# Mutating a minibinder against a secretion system sorting domain

Target sequence: MGKTMEEILPTEFQLKQNYPNPFKERTTIKFCVRDKARIGVEVFDSGRNKVETLVKEIKEAGTYKVEFNAKELANGIYFYRLQAGDFIETKKMVLLR

Starting binder, 84 residues: SEEDKRLAERLFRRIARRYKRLARRKERASPARKRRIQRRMNRLNRAAVAVADEYARFPLGLEGEGGLSEEFIEEIEEVIEEED

Folding the sequences together gives this model.
């Protein structure tokens, strides 16, 4: 019943674990938008410094992917955060090369 | 706590250093040795993820408090100190 619709249309805002993790150069971050909202996806280093803004725009309901490129970053633990209105979720990702 | 954060960062640096050394050795290894080294590197990958999972909360959002148990630390150190 709702199970099939959940896979097509997300029923919740959600931040998923990046893949691959650990990553060497590039990793994909997936997130779900329950309903139209201004979306922010940002990456921070372990010192809480912003490294990059991956998404900053209004998005319709749906499931999205964004790629993060390590470039010249040092091996370390990094954080990525989804903000969608009042929804905030943060996850960790590991750069190891 | 800040002490746990510093400990987790130290464990991660040790993992990364060992991982990098193994990656260099793998490049010049025979196929059989490459497989053994890769298995070690896979264990270090899992350890790195485990340390990241225990890392102190990200300050920009709501997160629960966590600490590093001595049992966890010993498990990570065992992986770090395995012989090639």
């Amino acid at each position: 019943m709702g199970k099939t619709m959940e896979e097509i249309l997300p029923t919740e805002f959600q931040l998923k674990q990046n893949y691959p993790n650990p990553f060497k150069e590039r990793t994909t971050i997936k997130f779900c938008v329950r309903d139209k909202a201004r979306i922010g996806v940002e990456v921070f280093d372990s010192g809480r410094n912003k490294v990059e803004t991956l998404v900053k725009e209004i998005k319709e309901a749906g499931t999205y992917k964004v790629e993060f490129n390590a470039k010249e970053l040092a091996n370390g633990i990094y954080f990525y955060r989804l903000q969608a209105g009042d929804f905030i979720e943060t996850k960790k990702m590991v750069l190891l090369r | 706590s800040e002490e746990d954060k510093r400990l987790a960062e130290r464990l991660f640096r040790r993992i990364a250093r060992r991982y990098k050394r193994l990656a260099r050795r793998k490049e010049r290894a025979s196929p059989a040795r490459k497989r053994r080294i890769q298995r070690r590197m896979n264990r270090l990958n899992r350890a790195a993820v485990a340390v990241a999972d225990e890392y102190a909360r990200f300050p920009l959002g709501l997160e629960g408090e966590g600490g590093l148990s001595e049992e966890f630390i010993e498990e990570i150190e065992e992986v770090i100190e395995e012989e090639d």

The target is a secretion system C-terminal sorting domain-containing protein from an Ignavibacteriota bacterium, possibly a single domain of it. The site we follow includes strand residues Gly76, Ile77, Phe79, Thr90, Lys92, Val94 and Leu95, and loop residues Asn21, Pro22, Ser46, Arg48, Asn75, Leu96 and Arg97. All structures and binding outcomes here come from computation, not experiment.

Every mutation is in the binder, and each design is compared with the parent, the best design so far. The first parent is the starting binder, which has no reliably predicted position on the target.

## Design 1: Val49Gln/Phe58Leu

The Val49Gln/Phe58Leu variant is predicted to bind the target less avidly than the parent. In helix 2, one mutation adds a polar amide and the other removes an aromatic ring. Neither binder docks convincingly, and we cannot tell which mutation is responsible.

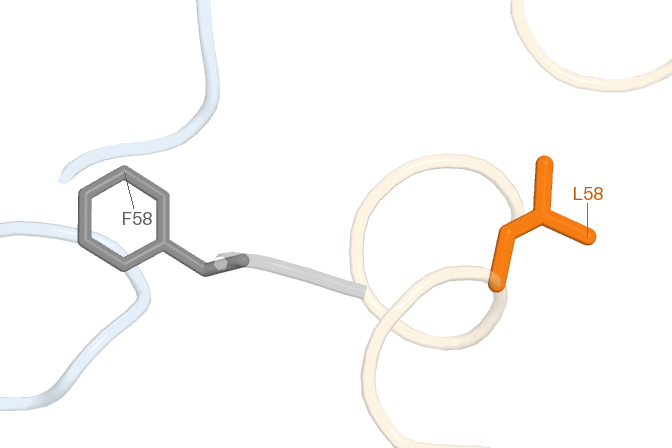
Phe58Leu, with the old binder laid onto the new pose and no target residue near enough to draw; close-ups show old side chains in gray, new ones in orange and target residues in blue. Only one of the repeated predictions is pictured each time, with dashes for its possible hydrogen bonds; a bond that most other predictions lack is treated as absent in the text.

## Design 2: Ala52Ser

Against the target, the Ala52Ser form is predicted to perform worse than the parent. Serine adds a hydroxyl to helix 2 and favors a helix less than alanine does. Either could matter, but there are no trustworthy contacts to check.

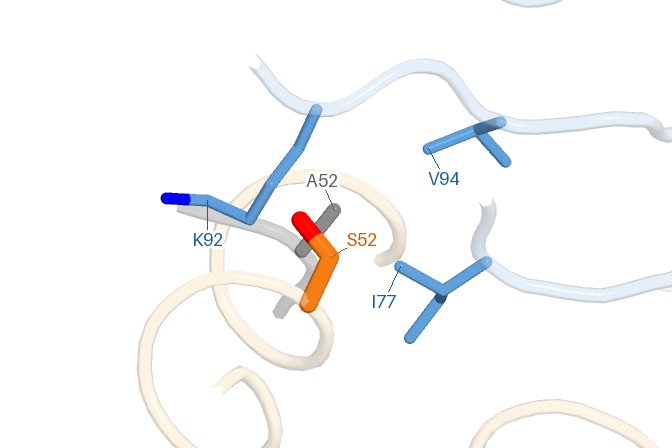
Ala52Ser with target Ile77, Lys92 and Val94.

## Design 3: Phe58Met

Following Phe58Met, the target is expected to be bound worse than by the parent. A flexible chain replaces a rigid ring, and placement stays uncertain. Both designs lacking Phe58 fall behind, so the ring may be useful, though no contact shows how.

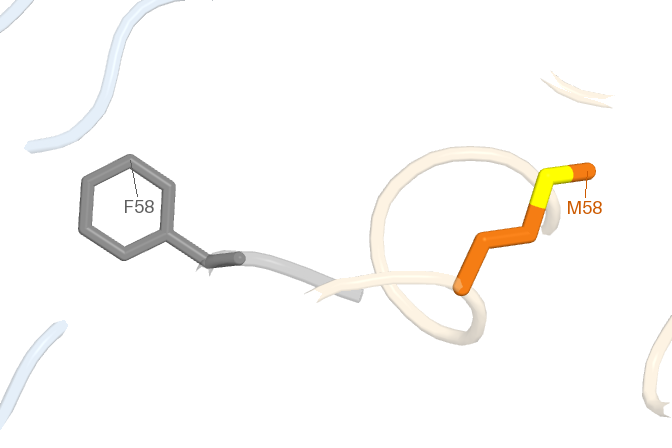
Phe58Met, with the old binder laid onto the new pose and no target residue within drawing range.

## Design 4: Tyr55Met/Glu63Asp

For Tyr55Met/Glu63Asp, predicted binding is lower. Helix 2 loses an aromatic ring, and an acidic loop side chain becomes shorter. With two changes and no dependable model of the complex, the cause remains open.

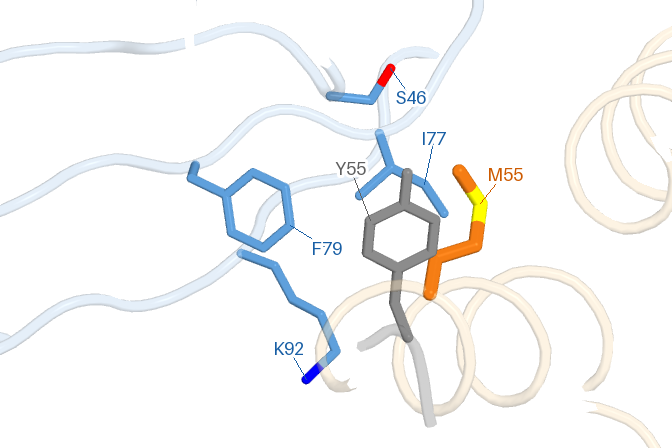
Tyr55Met with target Ser46, Ile77, Phe79 and Lys92.

## Design 5: Leu60Tyr

The Leu60Tyr variant is expected to bind about as well as the parent. The larger, aromatic side chain in helix 2 leaves the docking unresolved, and we keep leucine.

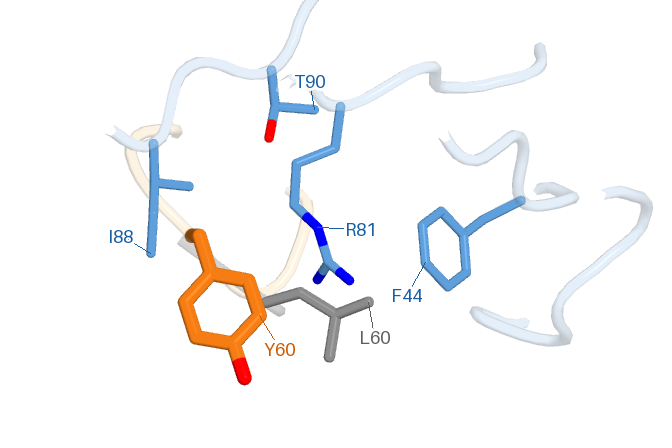
Leu60Tyr with target Phe44, Arg81, Ile88 and Thr90.

## Design 6: Tyr19Ile

The Tyr19Ile form is modelled as performing worse than the parent. Helix 1 trades a long aromatic side chain for a shorter, branched one. Neither model is reliable enough to show what is lost.

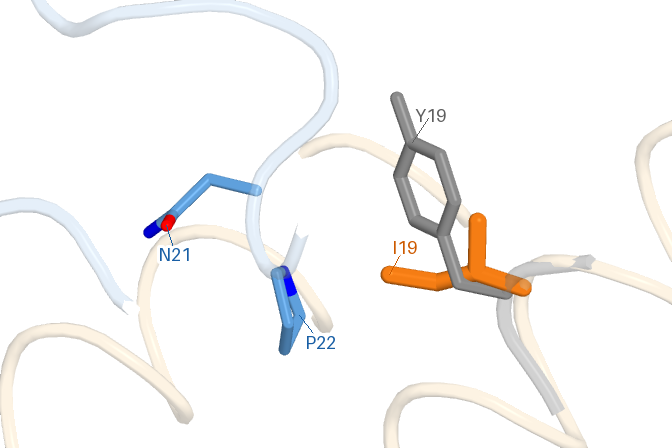
Tyr19Ile near target Asn21 and Pro22, with the old binder laid onto the new pose.

## Design 7: Ala16Arg/Pro59Asn

Following Ala16Arg/Pro59Asn, the target is expected to be bound less well. Helix 1 gains a long, positive side chain while helix 2 loses a proline. The binder still finds no definite position, and the two effects cannot be separated.

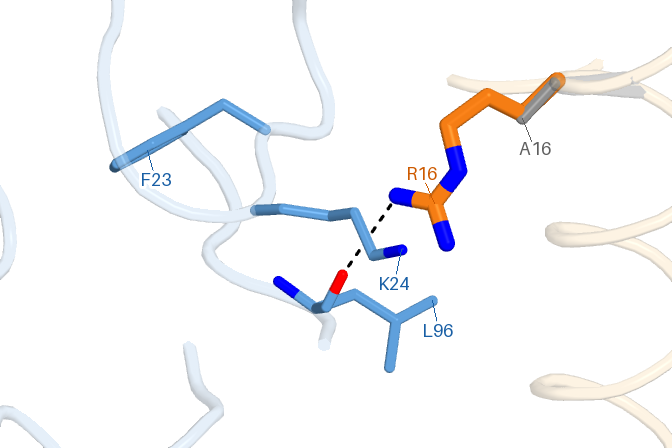
Ala16Arg near target Phe23, Lys24 and Leu96, with the old binder laid onto the new pose.

## Design 8: Pro59Glu

For Pro59Glu, predicted binding is much higher, and a credible complex emerges. Binder Glu59 forms a salt bridge and a backbone hydrogen bond with target Arg48, and rests against target Phe79.

Proline lacks a backbone NH and often distorts helices, so its removal may help helix 2 settle, while the new acid complements the arginine. Design 7 also removes this proline, but with a different replacement and a second mutation that could mask a benefit. Pro59Glu becomes the parent.

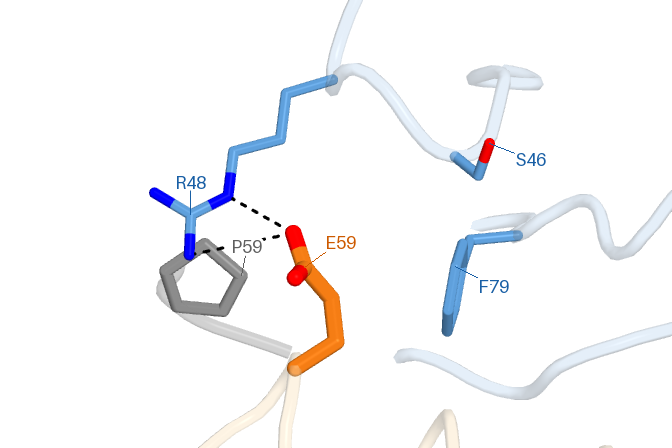
Pro59Glu with target Ser46, Arg48 and Phe79, the old binder laid onto the new pose.

## Design 9: Asn45Met/Ala52Gly

The Asn45Met/Ala52Gly variant is predicted to bind far less avidly than the parent. In the parent's helix 2, Asn45 lies against target Pro22, and Ala52 against target Ile77 and Lys92. After mutation, the binder can no longer be placed reliably. Methionine may crowd the proline, or glycine may remove useful packing and loosen the helix.

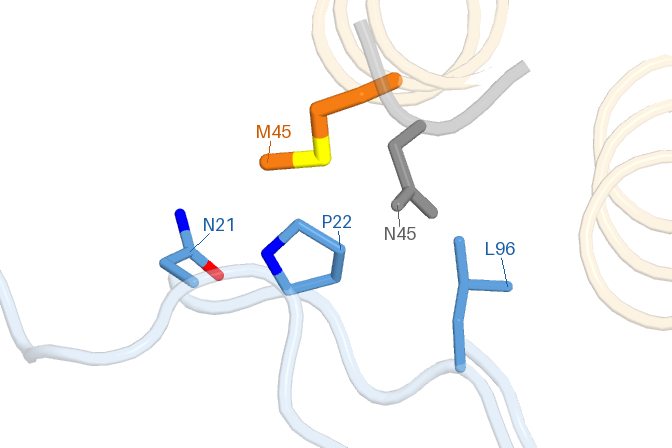
Asn45Met with target Asn21, Pro22 and Leu96.

## Design 10: Asn45Tyr

Against the target, the Asn45Tyr form is predicted to perform far worse than the parent. This change alone costs the well-defined binding arrangement. Both enlargements of position 45 accompany large losses, suggesting little room beside target Pro22.

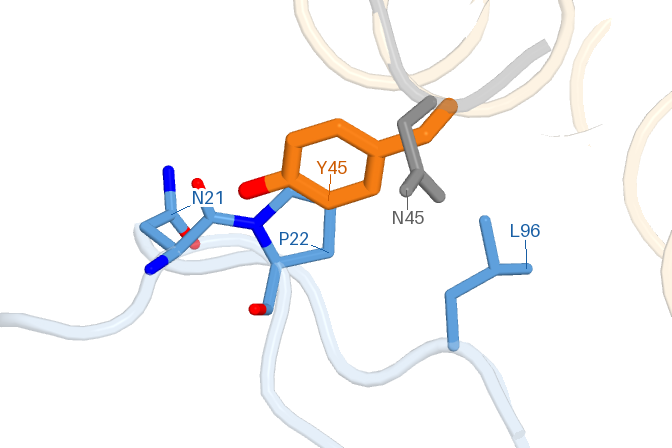
Asn45Tyr near target Asn21, Pro22 and Leu96, with the variant laid onto the earlier design's pose.

## Design 11: Ala52Trp

Following Ala52Trp, the target is expected to be bound far worse, and the docking becomes uncertain. Where a methyl group meets target Ile77 and Lys92, an indole probably cannot fit. Taken with the serine and glycine results, this suggests that the position suits a small, nonpolar, helix-favoring residue.

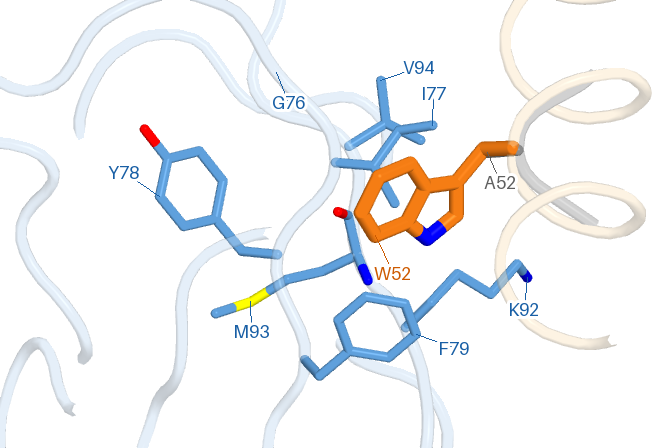
Ala52Trp near target Ile77, Phe79, Lys92, Val94 and their neighbors, with the variant laid onto the earlier design's pose.

## Design 12: Asp53Asn

For Asp53Asn, predicted binding is sharply lower. Asp53, in helix 2, lies against target Lys92 and forms a salt bridge with it, whereas the variant has no settled position. Asparagine keeps nearly the same shape but removes the charge, so we infer that the charge pairing is important.

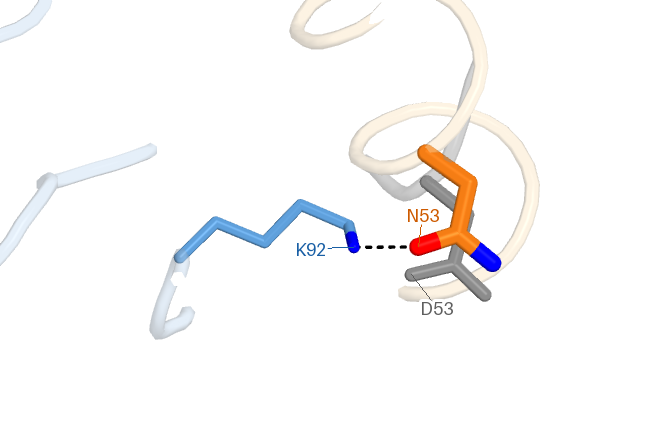
Asp53Asn with target Lys92.

## Design 13: Asn45Ala

The Asn45Ala variant is predicted to bind more avidly than the parent. Where asparagine presses against target Pro22, alanine only grazes Pro22 and Leu96. Less contact can be helpful: a small, helix-favoring residue may let helix 2 sit more comfortably, consistent with the losses seen with methionine and tyrosine. We carry Ala45 forward alongside Glu59.

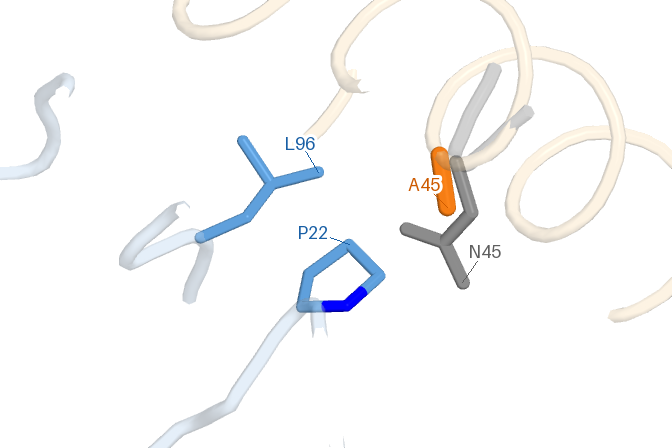
Asn45Ala with target Pro22 and Leu96.

## Design 14: Val49Gln/Tyr55Phe

Against the target, the Val49Gln/Tyr55Phe form is predicted to perform better than the parent. Binder Val49 simply contacts target Pro22. Gln49 keeps that contact, reaches target Val94, and hydrogen-bonds to target Lys92 and the backbone of Asn21. Its amide can both donate and accept hydrogen bonds, which valine's side chain cannot.

Binder Phe55 retains tyrosine's packing against target Ser46, Ile77 and Phe79, but gives up the hydrogen bond to the Ser46 backbone. Meanwhile, binder Glu9 in helix 1 gains a hydrogen bond to Ser46.

We cannot credit either mutation alone, and both enter the parent. Notice that Val49Gln also appears in Design 1, with another partner and in a binder that does not dock convincingly. A mutation's value can depend on its background.

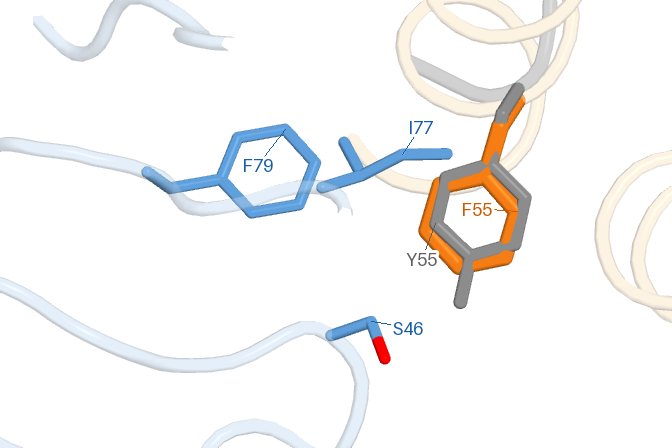
Tyr55Phe with target Ser46, Ile77 and Phe79.

## Design 15: Arg25Leu/Glu59Val

Following Arg25Leu/Glu59Val, the target is expected to be bound about as well as by the parent. Position 25, in helix 1, makes no lasting target contact with either side chain. Val59 loses the salt bridge to target Arg48, but forms a backbone hydrogen bond with it and still contacts Phe79. Binder Lys5 also ceases to sit near Arg48, removing a close pair of like charges.

These effects may cancel. The salt bridge appears dispensable here, which suggests that part of the gain in Design 8 comes from removing proline. The parent keeps Arg25 and Glu59.

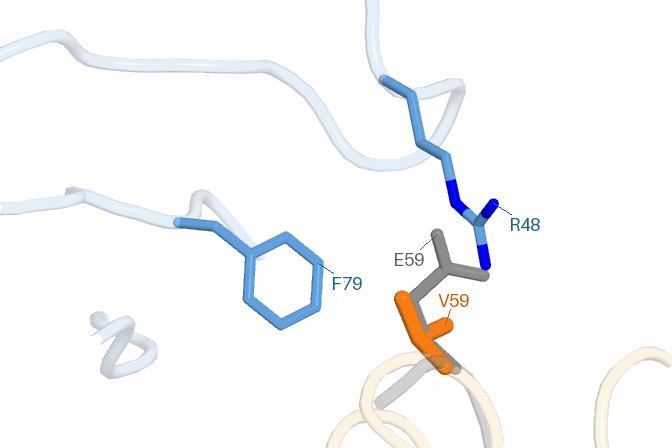
Glu59Val with target Arg48 and Phe79.

## Design 16: Leu62Glu

For Leu62Glu, predicted binding is steady. This loop position has no persistent contact with the target as leucine or glutamate, which probably explains why such a large chemical change matters so little. The parent stays.

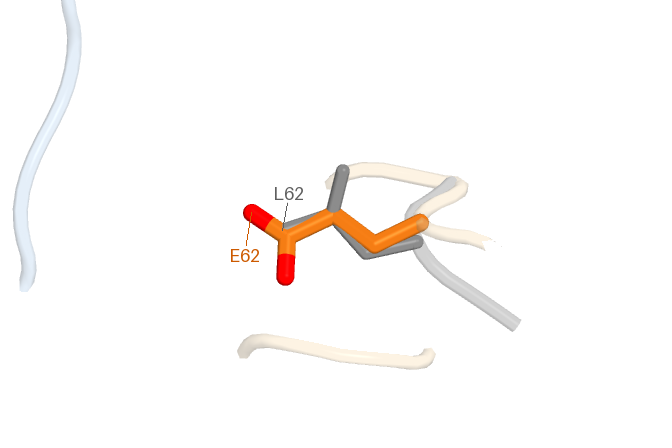
Leu62Glu, with no target residue close enough to draw.

## Design 17: Tyr19Arg

The Tyr19Arg variant is expected to bind far less avidly than the parent. Binder Tyr19 lies against target Leu96 and Arg97. Arg19 keeps the Leu96 contact and hydrogen-bonds to the Arg97 backbone, but no longer packs against that residue.

The new bond apparently cannot replace the ring, and a positive charge near Arg97 may add a penalty. Isoleucine also fares worse in Design 6, consistent with a preference for an aromatic side chain.

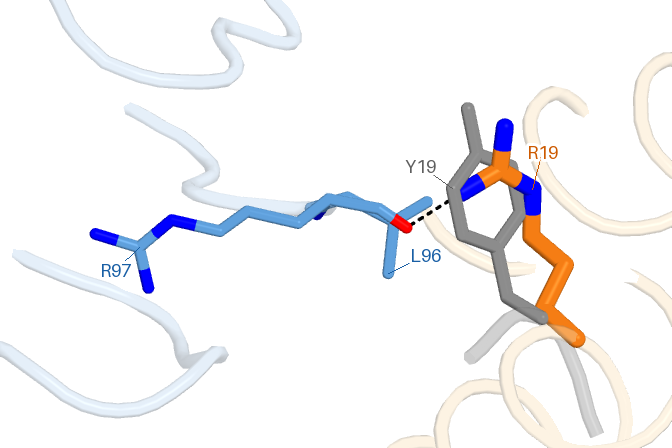
Tyr19Arg with target Leu96 and Arg97.

## Design 18: Glu63Gly

The Glu63Gly form is modelled as performing on a par with the parent. Neither version of this loop residue engages the target consistently, so the side chain seems to contribute little. We keep glutamate.

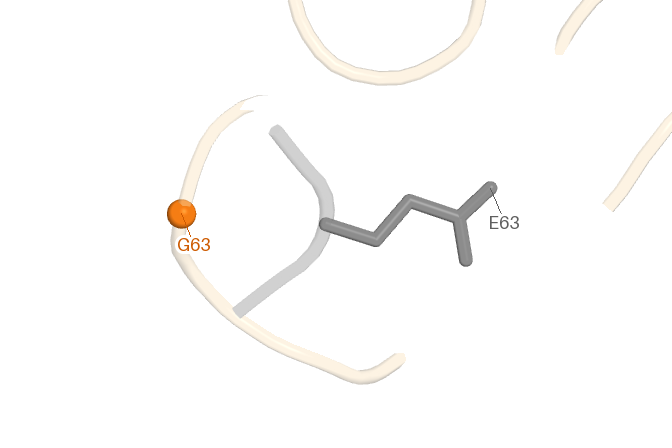
Glu63Gly, with the old binder laid onto the new pose and no target residue near enough to draw.

## Design 19: Ala16Tyr

Following Ala16Tyr, the target is expected to be bound far worse than by the parent. Binder Ala16, in helix 1, just brushes target Asn75 and Leu96, and with tyrosine the complex loses its defined arrangement. A light contact need not mean spare room. Crowding would also fit the result with arginine in Design 7, though that design has a second mutation.

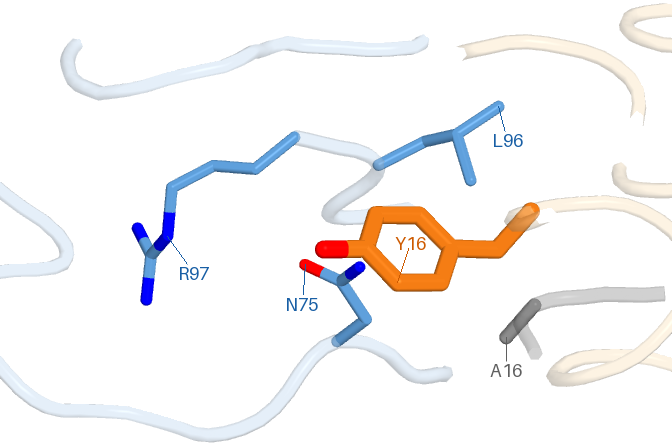
Ala16Tyr with target Asn75, Leu96 and Arg97.

## The best design

Design 14 is the best overall, carrying Asn45Ala/Val49Gln/Tyr55Phe/Pro59Glu relative to the start. It is predicted to bind far better than the starting binder, with a confidently modelled interface.

Final sequence: SEEDKRLAERLFRRIARRYKRLARRKERASPARKRRIQRRMNRLARAAQAVADEFARFELGLEGEGGLSEEFIEEIEEVIEEED

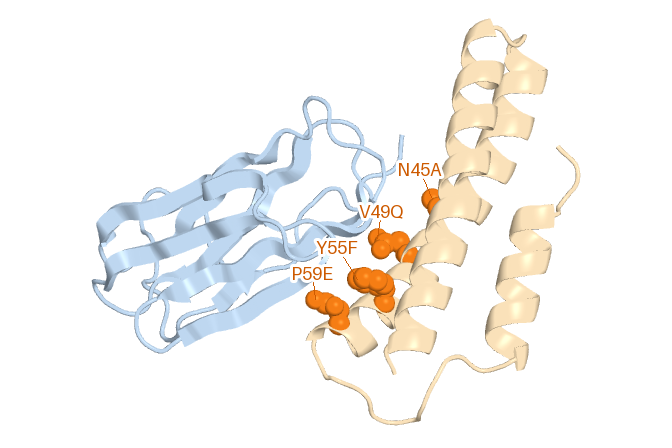
The whole final complex, with the target in pale blue, the binder in pale orange and side chains that differ from the start as orange spheres.

## What this target wants from a binder

The predictions favor an interface carried mainly by helix 2. Binder Phe55 covers target Ile77 and Phe79, while Ala56 and Leu60 extend the packing over Phe79, Lys92 and Thr90. Around that patch, they favor an acid at binder position 53 to pair with target Lys92, and Gln49, introduced together with Phe55, to hydrogen-bond to Asn21 and Lys92. At position 59, glutamate facing target Arg48 is favored over proline, and valine appears tolerable.

Helix 1 adds aromatic packing, with binder Phe12 against target Gly76, Ile77 and Val94, and binder Tyr19 against Leu96 and Arg97. Binder Glu9 hydrogen-bonds to target Ser46. Loop positions 62 and 63 seem permissive.

Where the helices approach the target closely, at binder positions 16, 45 and 52, the predictions favor alanine. They argue against adding bulk at those positions, neutralizing Asp53, removing the ring at 19 or leaving proline at 59.